# Side-chain changes in a minibinder against a DUF3168 domain-containing protein

## Starting design and how it sits

The target is a DUF3168 domain-containing protein from Alphaproteobacteria, and the binder is a 64-residue minibinder. Structures and effects alike are computed: they are plausible predictions from a structural model, and none has been verified by experiment.

Target sequence: MMEPSLALQKAVRARLIGTPAVTALVPAANVLDKNSRPEVFPSIIIGEAQTVPGDGLARTRYTVFADLHLWQTEPGLAFVKGVAGALWGAFRTPFYTIDGHHVADLHITSSRFIRDPDGLHSHGIISVEAQLAEIMP

Starting binder sequence: DEKYSKLWVEFYDKNGNAVAPFLLRVKKISKSLEEFLYELSKQPGLTPPEIKDKIDKFIEKEEQ

Modelled complex:
């Protein structure tokens, strides 16, 4: 079975690049999974994730926590807040099935906006939580 | 203010396979909600999106 956070990452990227309100602000090519510092602006970087077992005795359920990082060259935070708005909109449409998993729930749990210490960049952190169940053969 | 109960629901196809697990957040797990979910489980041919839509509309109406 595919690792649940990889399944989530792939589905989230596909949703973002398939949502016109998102790609109008951040080009699809700038929605990335990369370990390096952001090198293109604006960008959405699929960040760190954590997979834990779901509650109870069910061994086929997983909770996944994941972060999306929004970056822009700007003097304030307005652009990344606009991108966050588009992300909230993109996740209003439910996810039902992703690689090897039923999606019982997926939602944004928070938006956080940070001025980068260099004074030139803005940074948004969008936290996502998913409740997944394995698709049994 | 935000007093919600969590209810994990699963629906099954005619072969016994789970086909629409949802984690519901509701203010109250009422008898009417339980009856609604039971009757919904008997409707053949519903897709996961159709099931989710019916559940969301029921909960919205109950919790207005």
């Amino acid at each position: 079975m595919m690792e649940p956070s990889l399944a989530l990452q792939k589905a989230v990227r596909a949703r973002l690049i398939g949502t016109p309100a998102v790609t109008a602000l951040v080009p699809a090519a700038n929605v990335l999974d990369k370990n390096s510092r952001p090198e293109v602006f604006p960008s959405i970087i699929i960040g760190e994730a954590q997979t834990v077992p779901g509650d109870g005795l069910a061994r086929t359920r997983y909770t996944v926590f994941a972060d999306l990082h929004l970056w822009q060259t700007e003097p304030g935070l307005a652009f990344v807040k606009g991108v966050a708005g588009a992300l909230w909109g993109a996740f209003r449409t439910p996810f039902y099935t992703i690689d090897g998993h039923h999606v019982a729930d997926l939602h944004i749990t928070s938006s956080r906006f940070i001025r980068d210490p260099d004074g030139l960049h803005s940074h948004g952190i969008i936290s996502v939580e998913a409740q997944l169940a394995e698709i049994m053969p | 203010d935000e007093k919600y109960s969590k209810l994990w629901v699963e629906f099954y196809d005619k072969n016994g396979n789970a086909v629409a697990p949802f984690l519901l957040r509701v203010k109250k797990i009422s008898k009417s909600l339980e009856e609604f979910l039971y009757e919904l489980s008997k409707q053949p041919g519903l897709t996961p999106p159709e099931i989710k839509d019916k559940i969301d509309k029921f909960i919205e109406k109950e919790e207005q």

The binder lays two strands and its second helix against the target. On strand 1, binder Trp8 covers target Arg61, Ala104 and Gln131, while binder Glu10 forms a salt bridge with target Arg61. On strand 2, binder Leu23 pairs backbone to backbone with target Ala104, and its side chain rests on Ala104, Asp105 and Gln131. Nearby, binder Arg25 forms a salt bridge with target Asp105, and binder Pro21 sits against target His102.

A second patch centres on target Tyr96, which lies in a loop. Binder Phe22 reaches it from strand 2, and binder Pro48, Pro49 and Lys52 reach it from helix 2. The interface therefore combines a mostly greasy centre, two charge pairs and an aromatic corner. Each step below changes one or two binder residues in the working design, which is the best version so far.

## Step 1: Glu10→Lys

This mutation replaces the strand 1 glutamate that pairs with target Arg61. It swaps a negative side chain for a positive one of similar reach.

With Glu10→Lys, the binder is predicted to bind the target less tightly, and the working design stays as it is. The model does not place the variant with confidence, so any new contacts are unknown. The likely reason is charge: lysine and target Arg61 are both positive and should repel each other.

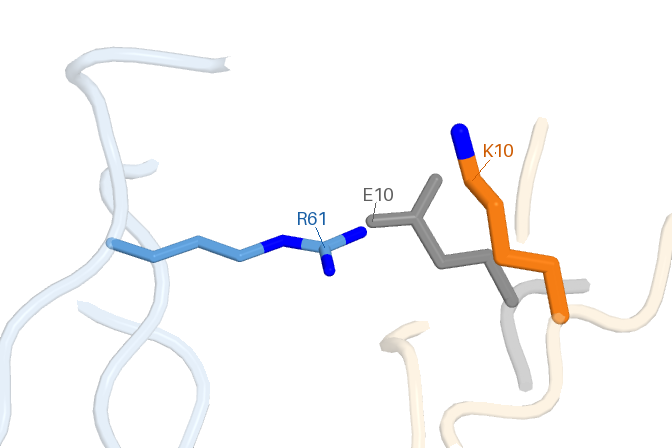
Close-up of Glu10→Lys near target Arg61, with the old side chain in gray, the new one in orange and the target in blue. These views use one predicted model apiece and draw its polar contacts as dashes; the text goes by what most predictions agree on, which may be fewer bonds.

## Step 2: Trp8→Asp

Trp8, also on strand 1, spreads a broad aromatic surface over target Arg61, Ala104 and Gln131. The mutation puts a small, negatively charged side chain in its place.

Summary for Trp8→Asp: a predicted setback, so the tryptophan is kept. The variant has no reliable modelled placement. Aspartate probably cannot replace the large aromatic surface, even though its charge is opposite to that of nearby Arg61.

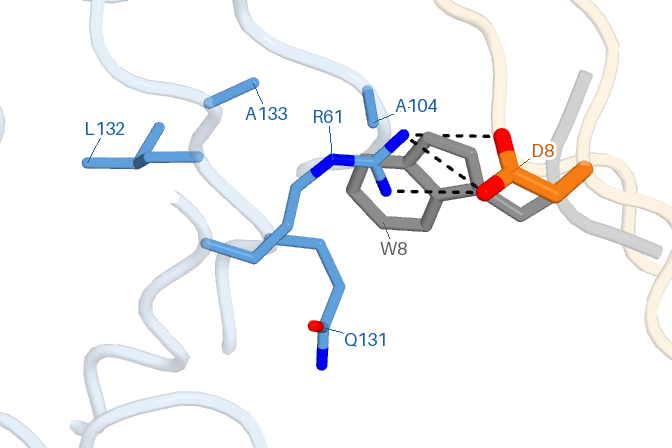
Close-up of Trp8→Asp with target residues Arg61, Ala104, Gln131, Leu132 and Ala133.

## Step 3: Glu10→Leu/Pro21→Arg

Two strand residues change together. Glu10 again gives up its salt bridge with target Arg61, this time for a greasy side chain. Pro21, which rests on target His102, becomes a long, positively charged arginine.

On the matter of Glu10→Leu/Pro21→Arg, predicted binding suffers, and neither mutation is carried forward. The model is unsure how this variant sits. Losing the negative partner of Arg61 is a plausible contributor, but the pair does not show how much each mutation matters.

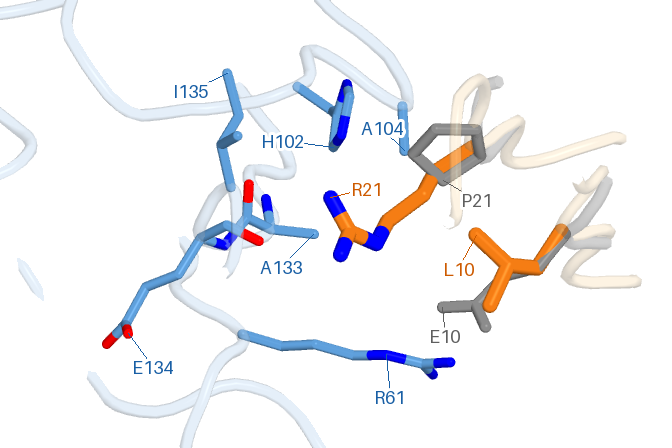
Close-up of Glu10→Leu/Pro21→Arg, laid onto the earlier design's pose, with target residues Arg61, His102, Ala104, Ala133, Glu134 and Ile135.

## Step 4: Val9→Ser/Glu62→Leu

Neither position has a steady contact with the target. Val9 lies on strand 1 between Trp8 and Glu10, and Glu62 is on helix 2. One mutation makes a greasy residue polar, and the other makes a charged residue greasy.

With Val9→Ser/Glu62→Leu, the binder is expected to bind the target less tightly, and the working design is unchanged. The variant's pose is uncertain, and the earlier contacts do not explain the result. An indirect effect through the binder's own fold is possible but not shown.

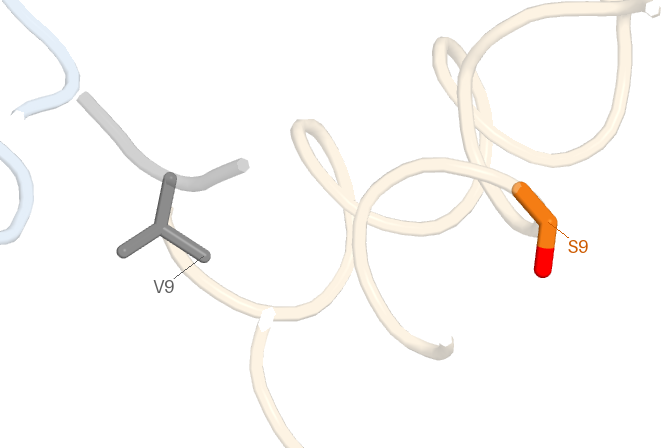
Close-up of Val9→Ser, laid onto the earlier design's pose, with no target residue near enough to be drawn.

## Step 5: Leu23→Pro

Leu23 lies at the heart of strand 2. Its backbone pairs with that of target Ala104, and its side chain covers target Ala104, Asp105 and Gln131.

Summary for Leu23→Pro: a setback, according to the model, and leucine remains. No trustworthy placement emerges for the proline. Proline has no backbone N–H to offer for hydrogen bonding and a smaller greasy side chain, so it is probably a poor substitute at a position that relies on both features.

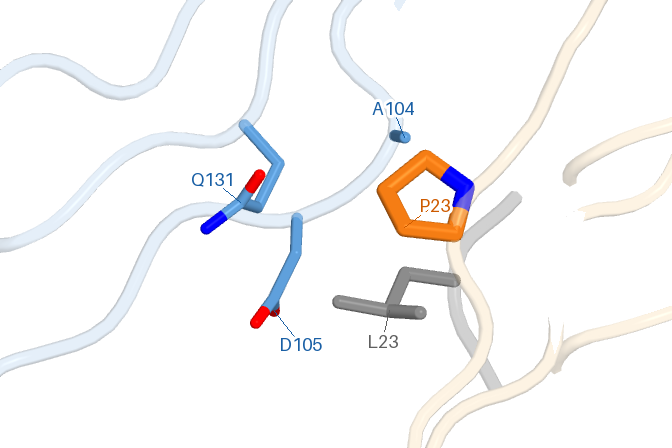
Close-up of Leu23→Pro with target residues Ala104, Asp105 and Gln131.

## Step 6: Trp8→Ser/Glu10→Gln

Both main strand 1 contacts change at once. Trp8, which covers target Arg61, Ala104 and Gln131, becomes a small polar serine. Glu10, the salt-bridge partner of Arg61, becomes glutamine, which is similar in size but neutral.

On the matter of Trp8→Ser/Glu10→Gln, binding is predicted to suffer, and both original residues stay. The modelled pose is again too uncertain to read. Lost aromatic surface and lost charge could each contribute, and this test cannot separate them.

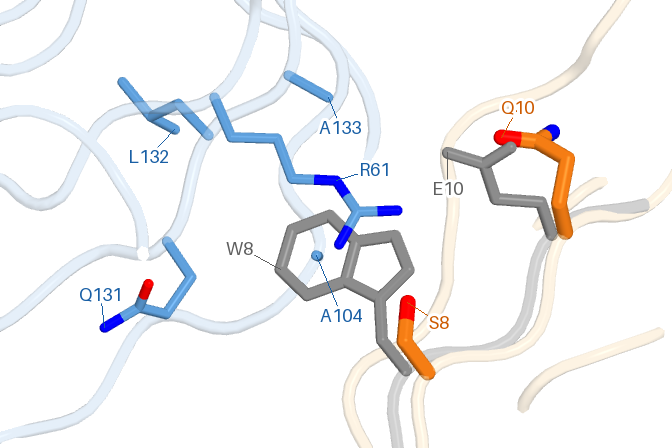
Close-up of Trp8→Ser/Glu10→Gln, laid onto the earlier design's pose, with target residues Arg61, Ala104, Gln131, Leu132 and Ala133.

## Step 7: Pro49→Met

Pro49 is on helix 2, where it rests against target Tyr96 alongside Pro48 and Lys52. Methionine is also greasy, but longer and more flexible.

With Pro49→Met, the binder appears to bind the target less tightly in the model, so proline is retained. Where the methionine would settle is unclear. The compact, rigid shape of proline may suit the tyrosine better than a flexible chain does.

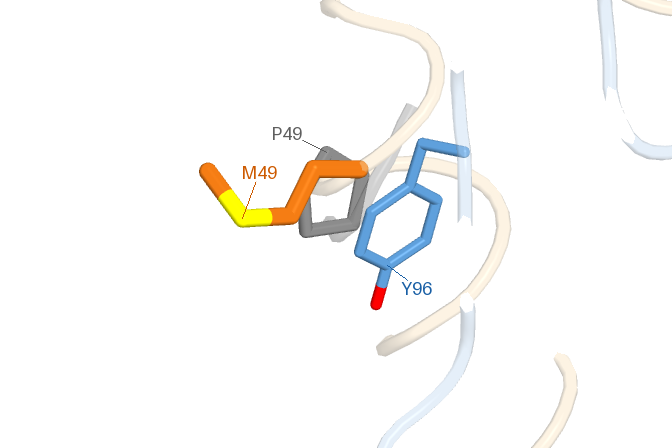
Close-up of Pro49→Met beside target Tyr96.

## Step 8: Glu10→Lys/Phe22→Ile

The charge reversal at Glu10 returns, now joined by a change on strand 2. Phe22 sits against target Tyr96, and isoleucine would keep a greasy side chain there but remove the aromatic ring.

Summary for Glu10→Lys/Phe22→Ile: a predicted setback, with neither mutation kept. The model offers no dependable pose. Repulsion between Lys10 and target Arg61 is again a reasonable suspect, while the share due to Phe22 remains unknown.

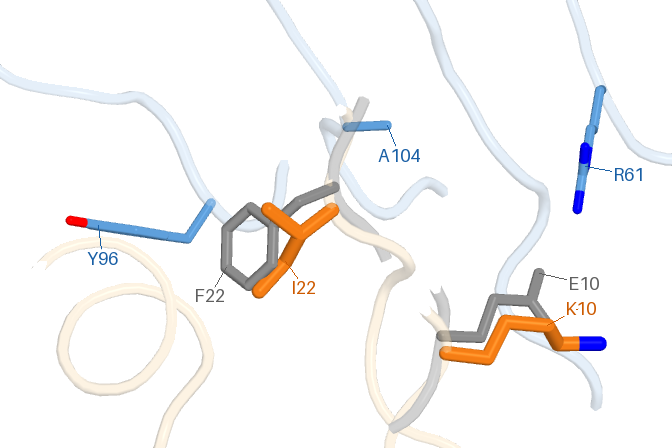
Close-up of Glu10→Lys/Phe22→Ile, laid onto the earlier design's pose, with target residues Arg61, Tyr96 and Ala104.

## Step 9: Glu2→Pro/Ser5→Glu

These mutations fall near the start of the binder, away from the target. Glu2 is in a loop and Ser5 is on strand 1, and neither has a steady target contact.

On the matter of Glu2→Pro/Ser5→Glu, predicted binding improves, and both mutations enter the working design. Pro2 and Glu5 still make no steady contact with the target. The interface therefore does not explain the gain, nor does the pair reveal which mutation matters.

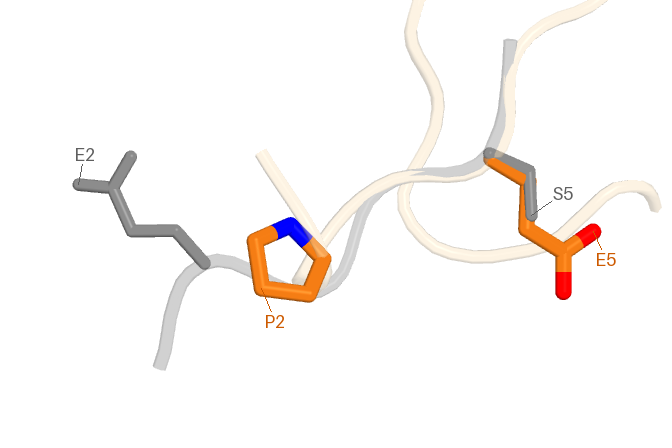
Close-up of Glu2→Pro/Ser5→Glu, with the old binder laid onto the new pose and no target residue near enough to be drawn.

## Step 10: Val19→Pro/Pro49→Ala

Val19, on strand 2, only grazes target His102. Pro49 on helix 2 is tested again, this time with alanine, which would present less surface to target Tyr96.

With Val19→Pro/Pro49→Ala, the binder is modelled as binding less tightly, and the working design keeps Val19 and Pro49. The new side chains cannot be placed confidently. Reduced greasy surface beside Tyr96 may contribute, but a proline introduced into a strand could also be disruptive.

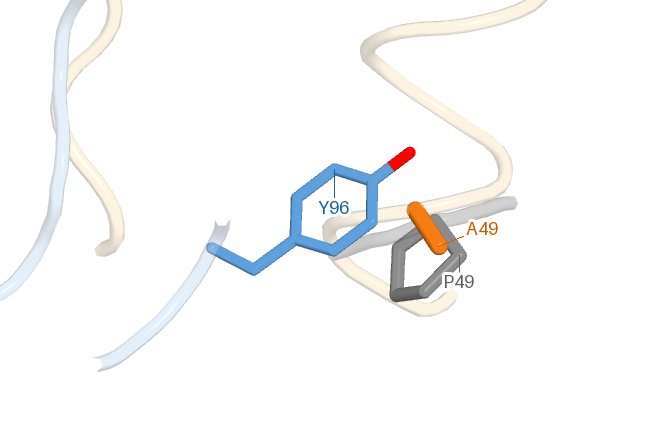
Close-up of Pro49→Ala beside target Tyr96.

## Step 11: Gly45→Glu

Gly45 is in a loop and has no steady contact with the target. The mutation gives this position a negatively charged side chain.

Summary for Gly45→Glu: a predicted improvement, and it joins the working design. Glu45 itself makes no steady target contact, although binder Trp8 now also touches target Ala133. How a change in this loop would bring that about is not clear from the contacts.

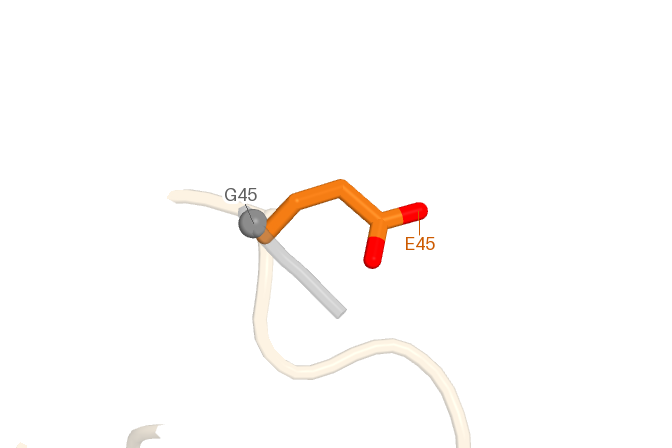
Close-up of Gly45→Glu, with no target residue near enough to be drawn.

## Step 12: Pro21→Val/Ile51→Leu

Pro21 on strand 2 rests on target His102. Ile51 on helix 2 has no steady target contact, and its change to leucine is a subtle one between greasy side chains of equal size.

On the matter of Pro21→Val/Ile51→Leu, binding improves greatly in the prediction, and both mutations are carried forward. Val21 keeps His102 and adds target Ala133. Trp8 gains target Asp55 and Gln131 but releases Ala133, and the backbone hydrogen bond from binder Ala18 to His102 disappears. The extra greasy contact at Val21 may help, though Leu51 could also contribute.

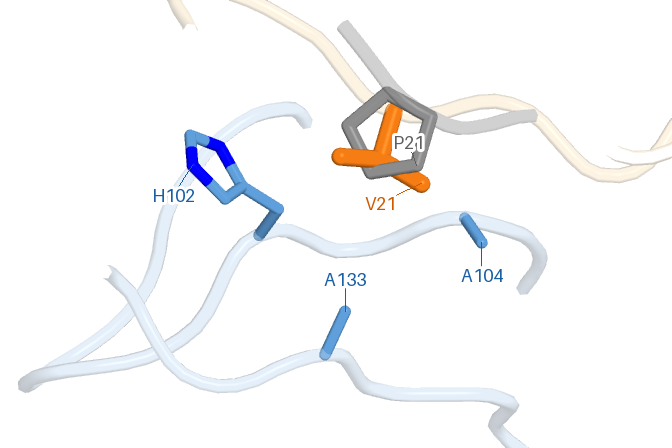
Close-up of Pro21→Val with target residues His102, Ala104 and Ala133.

## Step 13: Ala18→Arg/Leu23→Arg

Ala18, in a loop, makes only a marginal contact with target His102. Leu23 still holds its central place against target Ala104, Asp105 and Gln131. Both become long, positively charged arginines.

With Ala18→Arg/Leu23→Arg, the binder is predicted to bind less tightly, and the working design stands. Yet the arginines do find partners. The Arg18 side chain hydrogen-bonds to the backbone of target Glu134, and Arg23 forms a salt bridge with target Asp55 while keeping its backbone pairing with Ala104. Arg23 loses only the contact with Asp105, so the contact list does not account for the result; the cost of burying charge is one possibility.

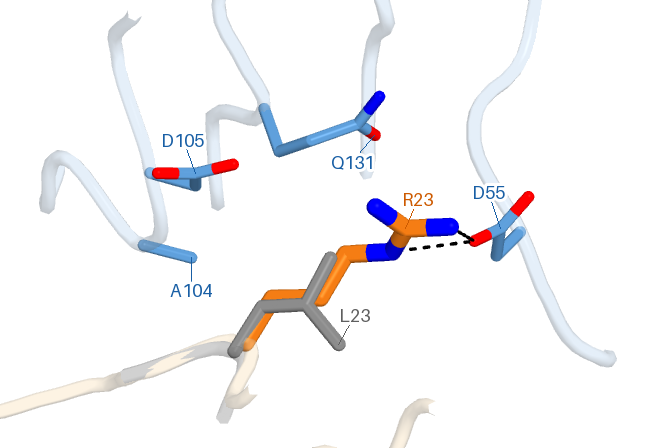
Close-up of Leu23→Arg with target residues Asp55, Ala104, Asp105 and Gln131.

## Step 14: Val21→Leu/Arg25→Tyr

Val21 touches target His102 and Ala133, and leucine is slightly larger. Arg25, farther along strand 2, holds a salt bridge with target Asp105 that an uncharged tyrosine cannot form.

Summary for Val21→Leu/Arg25→Tyr: a large setback, as predicted by the model, and both mutations are dropped. Leu21 keeps His102 but exchanges Ala133 for Ala104, while Tyr25 has only a hydrogen bond to Asp105. Trp8 also loses Gln131, and Glu10 loses its salt bridge with Arg61. The loss of two charge pairs is a likely factor, but the mutations cannot be judged separately.

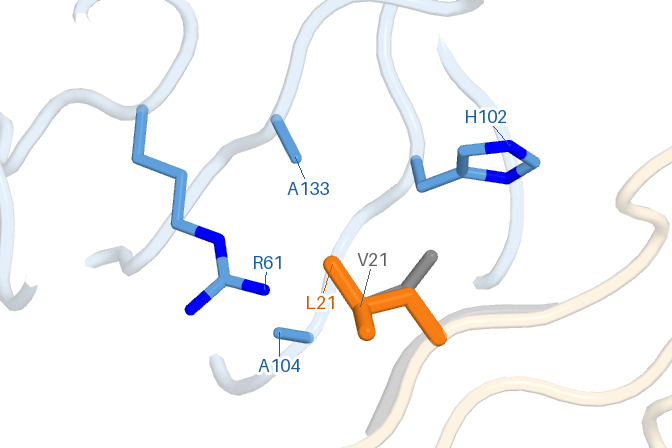
Close-up of Val21→Leu with target residues Arg61, His102, Ala104 and Ala133.

## Step 15: Ala18→Val

Ala18 is tested alone, still with its marginal contact to target His102. Valine is modestly larger and remains greasy.

On the matter of Ala18→Val, binding is predicted to improve, and valine becomes part of the working design. Val18 now rests firmly on His102. The added greasy surface is the probable reason.

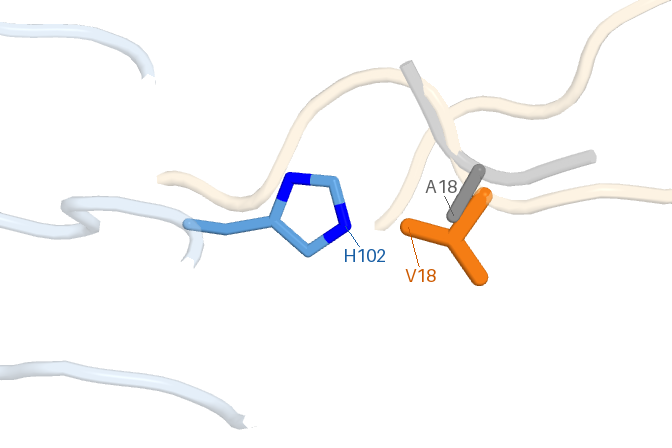
Close-up of Ala18→Val beside target His102.

## Step 16: Phe22→Trp/Pro49→Tyr

Both residues press on target Tyr96, Phe22 from strand 2 and Pro49 from helix 2. Each is replaced by a larger aromatic side chain.

With Phe22→Trp/Pro49→Tyr, the binder appears, in the model, to bind the target far less tightly, so Phe22 and Pro49 remain. Trp22 moves its contact from Tyr96 to target Pro94. Tyr49 touches both Pro94 and Tyr96 and hydrogen-bonds to the backbone of Tyr96, but binder Lys52 loses Tyr96. Crowding by the two larger side chains may be to blame, though the contacts alone do not explain so large a drop.

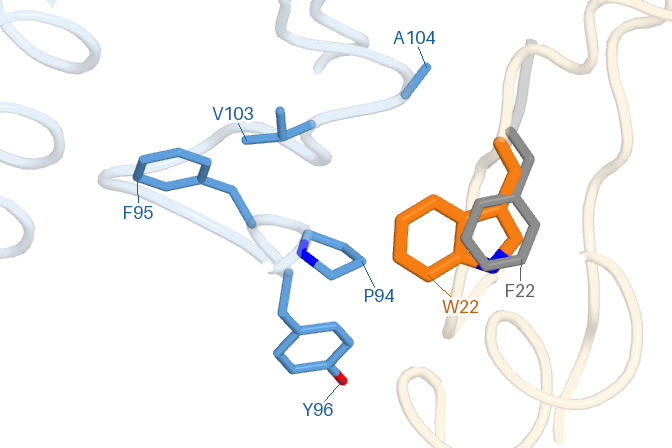
Close-up of Phe22→Trp with target residues Pro94, Phe95, Tyr96, Val103 and Ala104.

## The final design

The best design overall is the working design from Step 15. It carries Glu2→Pro, Ser5→Glu, Ala18→Val, Pro21→Val, Gly45→Glu and Ile51→Leu, and is predicted to bind far better than the starting design.

Final binder sequence: DPKYEKLWVEFYDKNGNVVAVFLLRVKKISKSLEEFLYELSKQPELTPPELKDKIDKFIEKEEQ

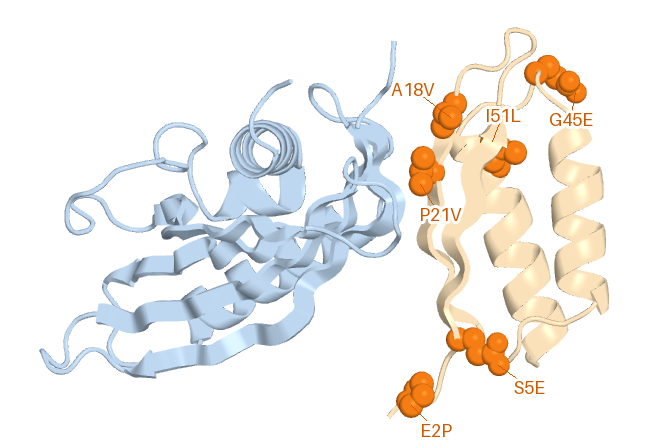
The whole final complex, with the target in pale blue, the binder in pale orange and the side chains that differ from the start as orange spheres.

## What this target wants from a binder

The predictions favor a broad aromatic residue at binder position 8, where Trp8 covers target Arg61, Ala104 and Gln131, and finally Asp55 too. Aspartate fares worse there, as does serine in a paired test. Position 10 favors a negative charge facing target Arg61. Lysine alone is unfavorable, and the paired tests with leucine, glutamine or lysine agree without isolating the effect.

At position 23, the predictions favor a greasy side chain on a backbone free to pair with target Ala104. Proline does poorly, and arginine does so alongside another change. Arg25 appears useful opposite target Asp105, but its only replacement comes with a second mutation.

Around target His102, modest greasy side chains look best. Valine at position 18 is supported by a test of its own, whereas valine at position 21 arrives with Leu51. Long, charged side chains at these two positions appear only in losing pairs.

Near target Tyr96, the predictions favor keeping Phe22 and the compact Pro49. Methionine at position 49 loses on its own, while alanine and tyrosine lose in pairs, as do both replacements of Phe22. Pro48 and Lys52 also touch Tyr96 but are never varied.

Finally, positions away from the interface deserve attention. Glu45, and the pair Pro2 and Glu5, are predicted to help without steady target contacts, for reasons the model leaves open. The main things to avoid are positive charge facing Arg61, proline at the central strand pairing, and the loss of Trp8's aromatic surface.